# Fitting an antibody to the phosphocarrier protein Hpr

An isoleucine on a helix of the halobacterial phosphocarrier protein Hpr lay at the heart of the site covered by this antibody Fv. A methionine sat beside it, and an acidic loop lay off to one side. Every structure and every verdict on binding here was computed, and none was measured.

Target sequence: MSSELERVVTVVPEAGLHARPAATFVETVTDADSDVQIAHATDDDDDLTPAASMIAVTSLGVEHGEEIRIVADGPDAAATLDALERVLTTPEDELGGENATATDADATTDTNA

Starting antibody: VH: EVQLVQSGAEVKKPGSSVKVSCKASGGIFADYIYSWVRQAPGQGLEWMGVILPSFDETNYAQKFQGRVTITADESTSTAYMELSSLRSEDTAVYYCARRDQYHTFYESWGQGTLVTVSS VL: NFMLTQPHSVSESPGKTVTISCTRSSGSIGSNSVQWYQQRPGSAPTTVIYEYTKRPSGVPDRFSGSIDSSSNSASLTISGLKTEDEADYYCQSYDSSAPEIVFGGGTKLTVL

Predicted starting complex, target first:
């Protein structure tokens, strides 16, 4: 029980907890050694959603600017919450999209344009 | 113009299996969430399971665990539901339904596939 | 695990208003959004309300949804009833603990 931690985070990506930001969030959860659950910040503790499921996460309907409550229980709970907070507070255009093939021209022209 | 077109009606014997197809048009097939829902004659809607192909994620209703398999083929934009060990009480109309990842409702439903299980 | 309970049938005259309830047996009705589907005989369901109160494009505003935390229920209200509204109506929510989609038992609306 001493490894259960919780955090409330405001969702910055414009897509909310949907599509690519949700995918990055769920992948971060599945890589962790903690059990992670989430809810709208206004929901009570009995209504937590398993954060390892993309279907469950996107069923919550969390939008940009809304707050979610994240509960992590496990040996890396603090690091997990830090990583998940970074995902949720990083604008989605910065979440690993820089190195896609469609962006090669943009990445190589930053010196004088 | 989102459409879900299901395979035709089937008559099956007890103990056999049925595989119903659901071909989707509109949008990127693998990024949608597909549920299978059945309705026995005169009865209500019963959820069977769900797939999100882009995550290879499936979940099945407890009642059907071990008898149902839901799959998807991205190359043909088709979801499948296979129900094994058929019994007479599996006689029903089987629907596929689709939602995107931004909504909580199923925006499109297939026309339904009647599966009749009789000897 | 929870159940959604609906009346088995309701009836009302054209031009009047009907309300169909959807009561959640355990946990809060406000914890997981409620959708409403209309199903005419021989047809697939269609969505008339999602996320408690919202209408998909093309659904007339005489269809409305509401929530009542004191009775732990959601409701579908249809005003200005038309004979074409005669159908079965299902509420639906998501059970996070299962996790599963949960349908109510359905309500047959008769327009007399």

Numbering runs sequentially along each chain. Each mutant was made from, and compared with, the best design so far, called the baseline.

## 1. Heavy-chain V50I/Y102H

Heavy-chain V50, in CDR-H2, rested against the target's central isoleucine, I55, while Y102, in CDR-H3, lay on target A19. With V50I/Y102H, predicted binding was about the same, and the baseline stayed. Both new side chains kept the old partners, and light-chain S31 gained a hydrogen bond to target D43. Similar side chains apparently did similar jobs.

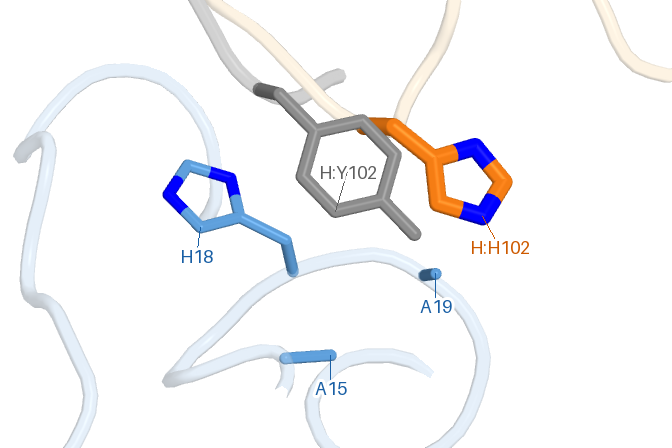
Heavy-chain Y102H near target A15, H18 and A19, with the old side chain gray, the new one orange and target residues blue. Here and below, any dashes link polar atoms that lie close in one sampled model; some don't hold up in repeat predictions, and the text doesn't count them.

## 2. Heavy-chain E57W

In CDR-H2, E57 lay against target S53, M54 and I55, hydrogen-bonding to S53 and to the backbone of M54 and I55. The E57W mutant was a far poorer predicted binder and was dropped. It could not be placed reliably on the target. A carboxylate can accept hydrogen bonds from backbone amides at the start of a helix, a role tryptophan presumably could not fill.

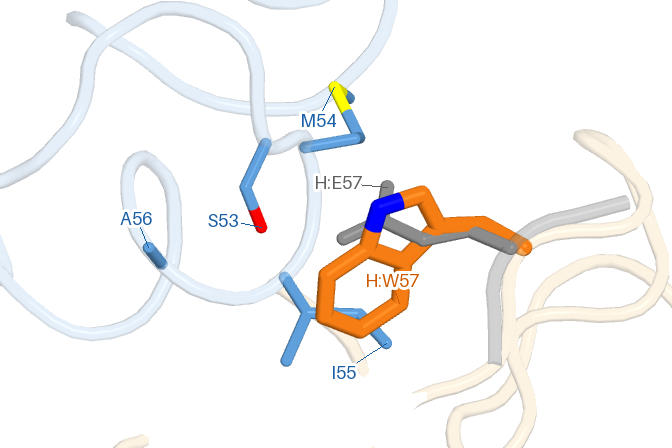
Heavy-chain E57W laid onto the baseline's pose, with target S53, M54, I55 and A56.

## 3. Heavy-chain L52Y/E57F

L52Y/E57F put aromatic rings in place of that glutamate and of CDR-H2 L52, which touched target M54 and I55. Predicted binding fell sharply, so neither was kept. No trustworthy pose emerged. Losing the glutamate's hydrogen bonds may have been enough, but the tyrosine's share could not be separated.

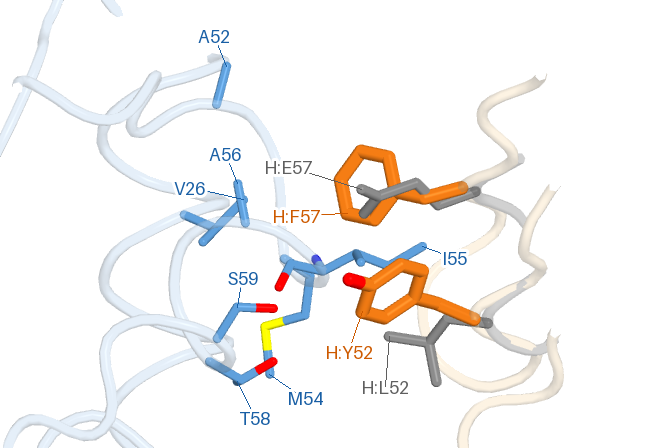
Heavy-chain L52Y/E57F laid onto the baseline's pose, with target residues including M54, I55 and A56.

## 4. Heavy-chain F55W

F55, also in CDR-H2, sat against target A23 and M54. Replacing it with tryptophan gave a better predicted binder, which became the baseline. W55 kept those partners and reached target V26 and E27, suggesting that the larger ring covered more of the helix surface. Elsewhere, light-chain S31 gained a hydrogen bond to target D43, and heavy-chain E57 lost its packing against target M54.

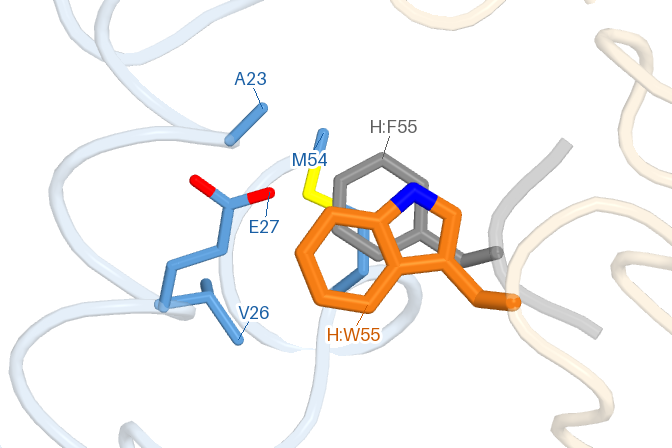
Heavy-chain F55W with target A23, V26, E27 and M54.

## 5. Heavy-chain E57K

E57K reversed the charge of the side chain bonded to target S53 and the M54 and I55 backbone. The result was a much poorer predicted binder, and the baseline held. Its position on the target was uncertain. Lysine donates hydrogen bonds where this spot seemed to need an acceptor.

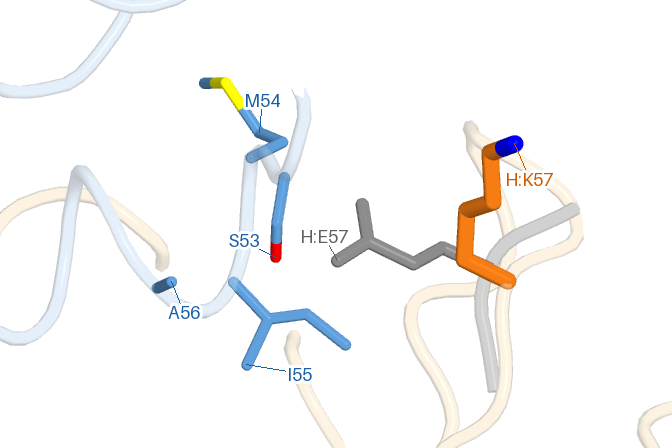
Heavy-chain E57K laid onto the baseline's pose, with target S53, M54, I55 and A56.

## 6. Light-chain S31R

S31, in CDR-L1, hydrogen-bonded to target D43 and D47 in the acidic loop. Arginine there left predicted binding about level and was not adopted. R31 formed a salt bridge with target D43 and a hydrogen bond to T42, but CDR-H3 lost hydrogen bonds to target H18, A19 and I55. The gains and losses may have cancelled.

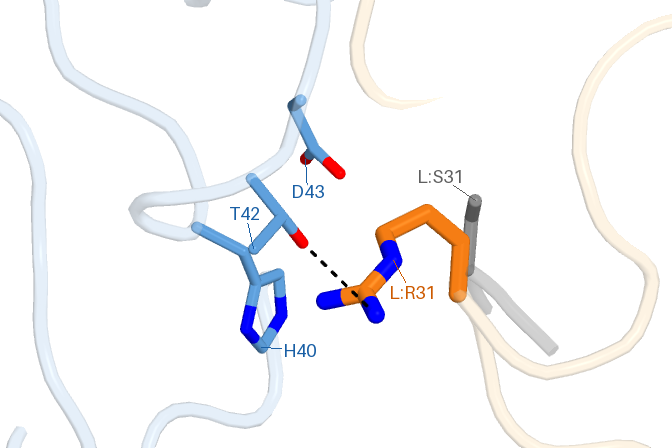
Light-chain S31R with target H40, T42 and D43, the old binder laid onto the new pose.

## 7. Heavy-chain E57I

E57I set a branched hydrocarbon where glutamate had bonded to target S53 and the neighboring backbone. This mutant was a far poorer predicted binder and was discarded. It had no dependable pose to inspect, but extra hydrophobicity near target I55 apparently could not replace those polar contacts.

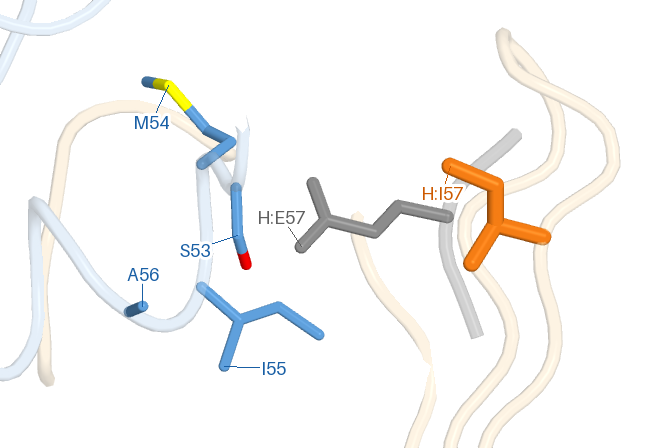
Heavy-chain E57I with target S53, M54, I55 and A56.

## 8. Heavy-chain Q101L

Q101, in CDR-H3, shared a backbone-to-backbone hydrogen bond with target A19. Q101L made a better predicted binder and joined F55W in the baseline. Leucine kept that bond, while the backbone of heavy-chain Y102 lost its bond to target H18. These contacts did not explain the improvement.

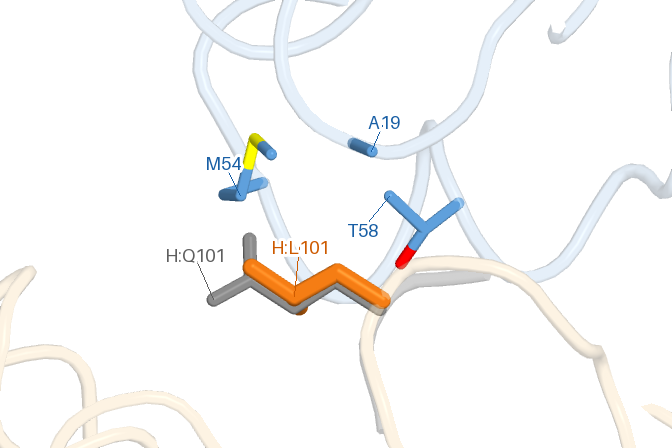
Heavy-chain Q101L with target A19, M54 and T58.

## 9. Light-chain S31R

S31R was tried again on the updated baseline, where the serine hydrogen-bonded to target D43. It was neither a better nor a poorer predicted binder, and serine stayed. In a shifted pose, R31 formed salt bridges with target D43 and D47. Possibly offsetting this, light-chain K54 lost its salt bridge to target E63, and hydrogen bonds to target T49 and T58 disappeared.

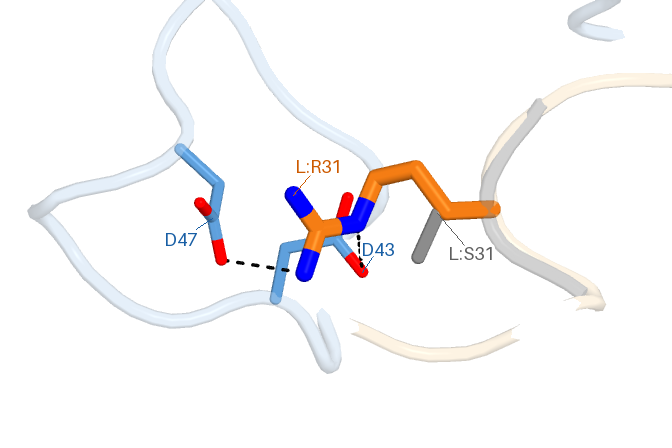
Light-chain S31R with target D43 and D47, the old binder laid onto the new pose.

## 10. Heavy-chain E57P/Y102T

E57P/Y102T replaced both the glutamate bonded to target S53, M54 and I55 and the tyrosine lying on target A19. A far poorer predicted binder resulted, leaving the baseline unchanged. No reliable pose was found. Proline cannot make the glutamate's side-chain hydrogen bonds, a likely cause, though Y102T may have contributed.

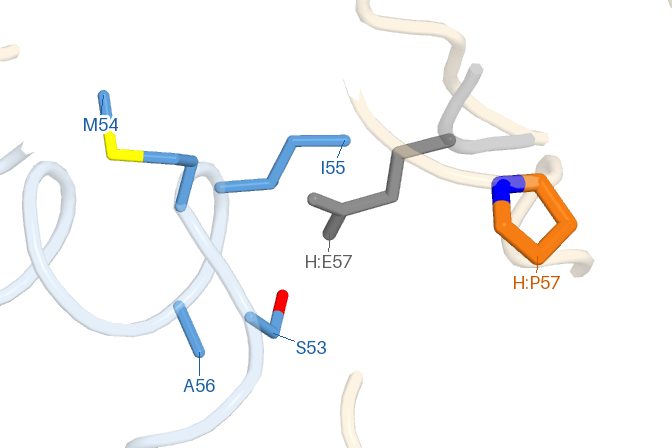
Heavy-chain E57P with target S53, M54, I55 and A56.

## 11. Light-chain G27K

G27, in CDR-L1, only grazed target D47. The G27K mutant was a comparable predicted binder and was not carried forward. The lysine made salt bridges with target D46 and D47, and light-chain S96 rearranged its hydrogen bonds. Surface charge pairs compete with water, which may be why these added little.

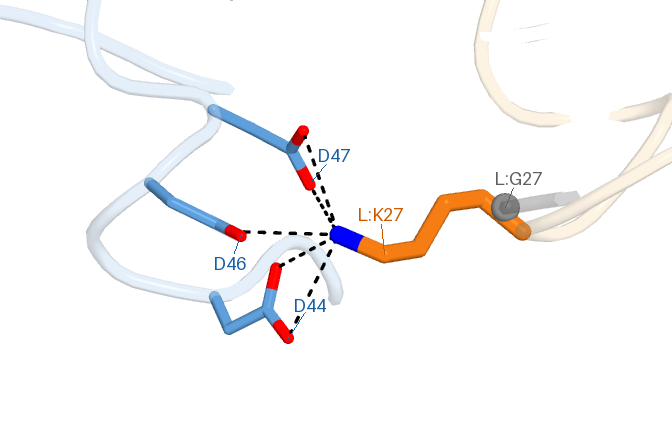
Light-chain G27K with target D44, D46 and D47, the old binder laid onto the new pose.

## 12. Light-chain S28K

The next CDR-L1 residue, S28, had no consistent contact with the target. Predicted binding hardly moved with S28K, and the baseline remained. Lysine reached the backbone of target T42, but a hydrogen bond from a flexible side chain at the rim was probably worth little.

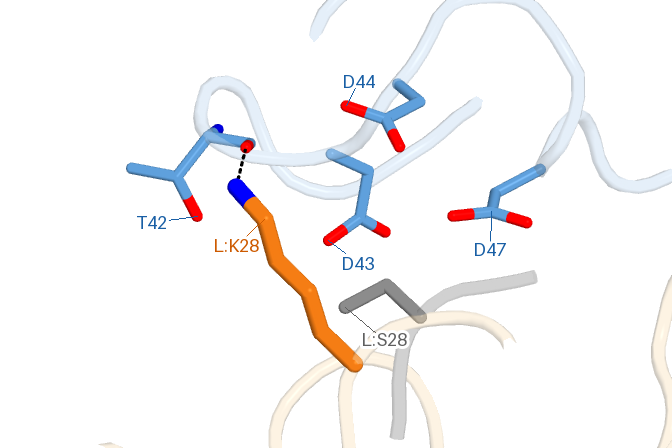
Light-chain S28K with target T42, D43, D44 and D47.

## 13. Light-chain S28N

S28N gave the same unengaged position a short, neutral amide. It yielded a similar predicted binder and was set aside. Asparagine merely brushed target D47, consistent with this position mattering little.

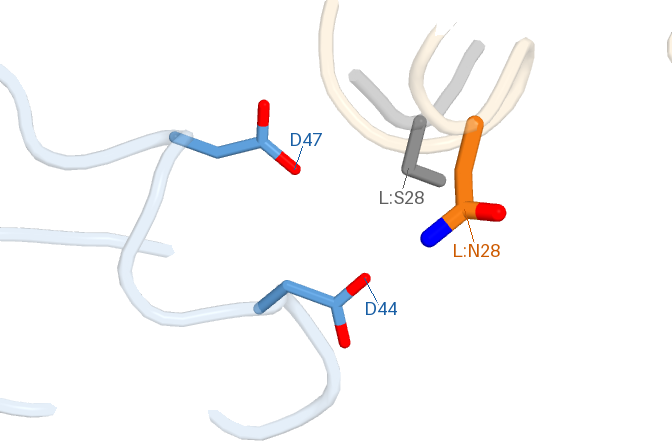
Light-chain S28N with target D44 and D47.

## 14. Heavy-chain W55N

W55 spanned target A23, V26, E27 and M54. Exchanging it for asparagine produced a poorer predicted binder, so tryptophan stayed. N55 kept only a glancing contact with target M54. The order of tryptophan, phenylalanine and asparagine was not fully tested on one baseline, but tryptophan beat each of the others, suggesting a preference for a broad ring.

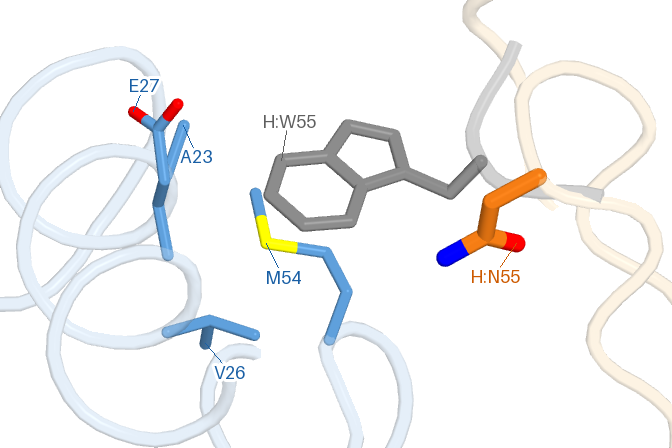
Heavy-chain W55N with target A23, V26, E27 and M54.

## 15. Heavy-chain L52V

L52V shortened the side chain that lay against target M54 and I55. The mutant proved a far poorer predicted binder and was rejected. Valine still touched target I55 but no longer reached M54. CDR-H3 also lost its contacts with target A19 and its bond to the I55 backbone, although light-chain Y94 gained packing. Leucine's length may have helped seat the neighboring loop.

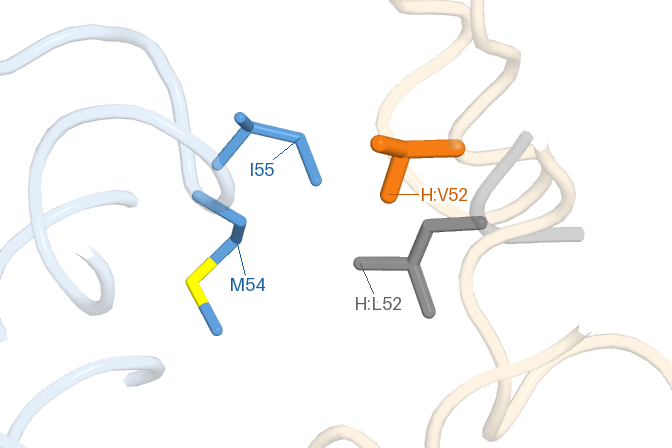
Heavy-chain L52V with target M54 and I55.

## 16. Light-chain S33N/P99I

S33, in CDR-L1, hydrogen-bonded to the backbone of target S59, and P99, in CDR-L3, touched target A56. Together, S33N/P99I gave a better predicted binder, and both entered the baseline. I99 lay against target P50, I55 and A56, whereas N33 only skimmed target G61 and E63. Light-chain S96 took over a hydrogen bond to target S59 from heavy-chain R99, and the light-chain S31 backbone bonded to target H40. Wider hydrophobic packing was a plausible reason, but neither replacement was tested alone.

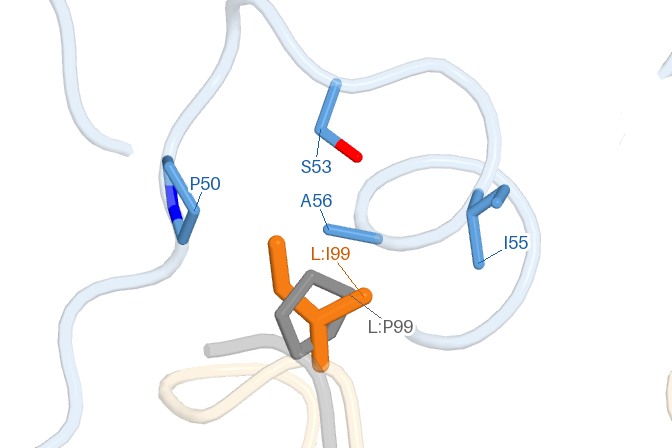
Light-chain P99I with target P50, S53, I55 and A56.

## 17. Light-chain S31Q

S31 now hydrogen-bonded to target D43 and, through its backbone, to H40. With glutamine, predicted binding was essentially unchanged, and the baseline stood. The pose shifted, and Q31 kept the bond to target H40, leaned on D43 and bonded to D47. Heavy-chain R99 and light-chain S96 switched partners, apparently an even trade.

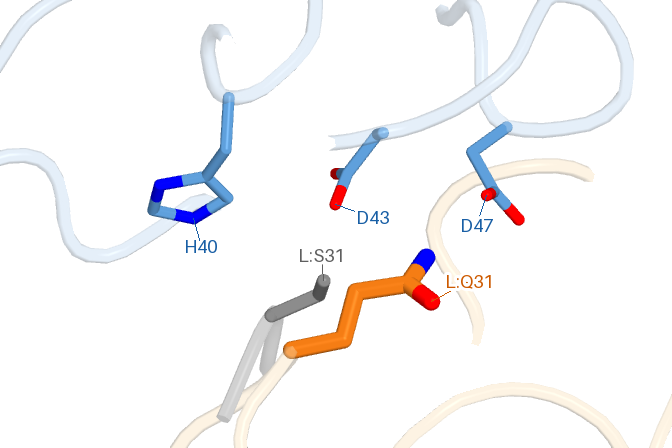
Light-chain S31Q with target H40, D43 and D47.

## What the predictions favored

The best design was mutant 16, carrying heavy-chain F55W/Q101L and light-chain S33N/P99I. It was a far better predicted binder than the start, with a confidently modelled interface.

Final antibody: VH: EVQLVQSGAEVKKPGSSVKVSCKASGGIFADYIYSWVRQAPGQGLEWMGVILPSWDETNYAQKFQGRVTITADESTSTAYMELSSLRSEDTAVYYCARRDLYHTFYESWGQGTLVTVSS VL: NFMLTQPHSVSESPGKTVTISCTRSSGSIGSNNVQWYQQRPGSAPTTVIYEYTKRPSGVPDRFSGSIDSSSNSASLTISGLKTEDEADYYCQSYDSSAIEIVFGGGTKLTVL

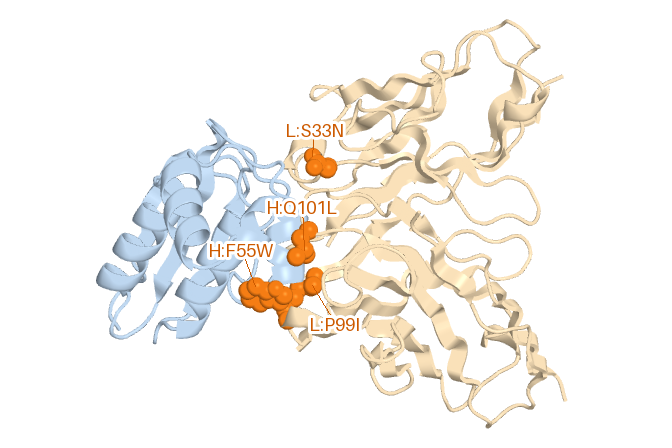
The final complex, with the target pale blue, the binder pale orange and side chains that differ from the start as orange spheres.

The predictions favored a hydrophobic collar around target M54 and I55, built from heavy-chain I33, V50, L52 and W55 and light-chain I99, with the tryptophan extending to target A23, V26 and E27. They also favored glutamate at heavy-chain 57, bonded to target S53 and the adjacent backbone. In CDR-H3, R99 supplied hydrogen bonds to target I55 and T58, Y102 covered target A19, and leucine was preferred to glutamine at 101 for reasons that stayed unclear.

The changes to avoid were shrinking heavy-chain 52 or 55 and replacing heavy-chain E57, since every mutant lacking that glutamate was a far poorer predicted binder. Adding charged or polar side chains to CDR-L1 opposite the target's acidic loop brought new contacts but no clear predicted gain.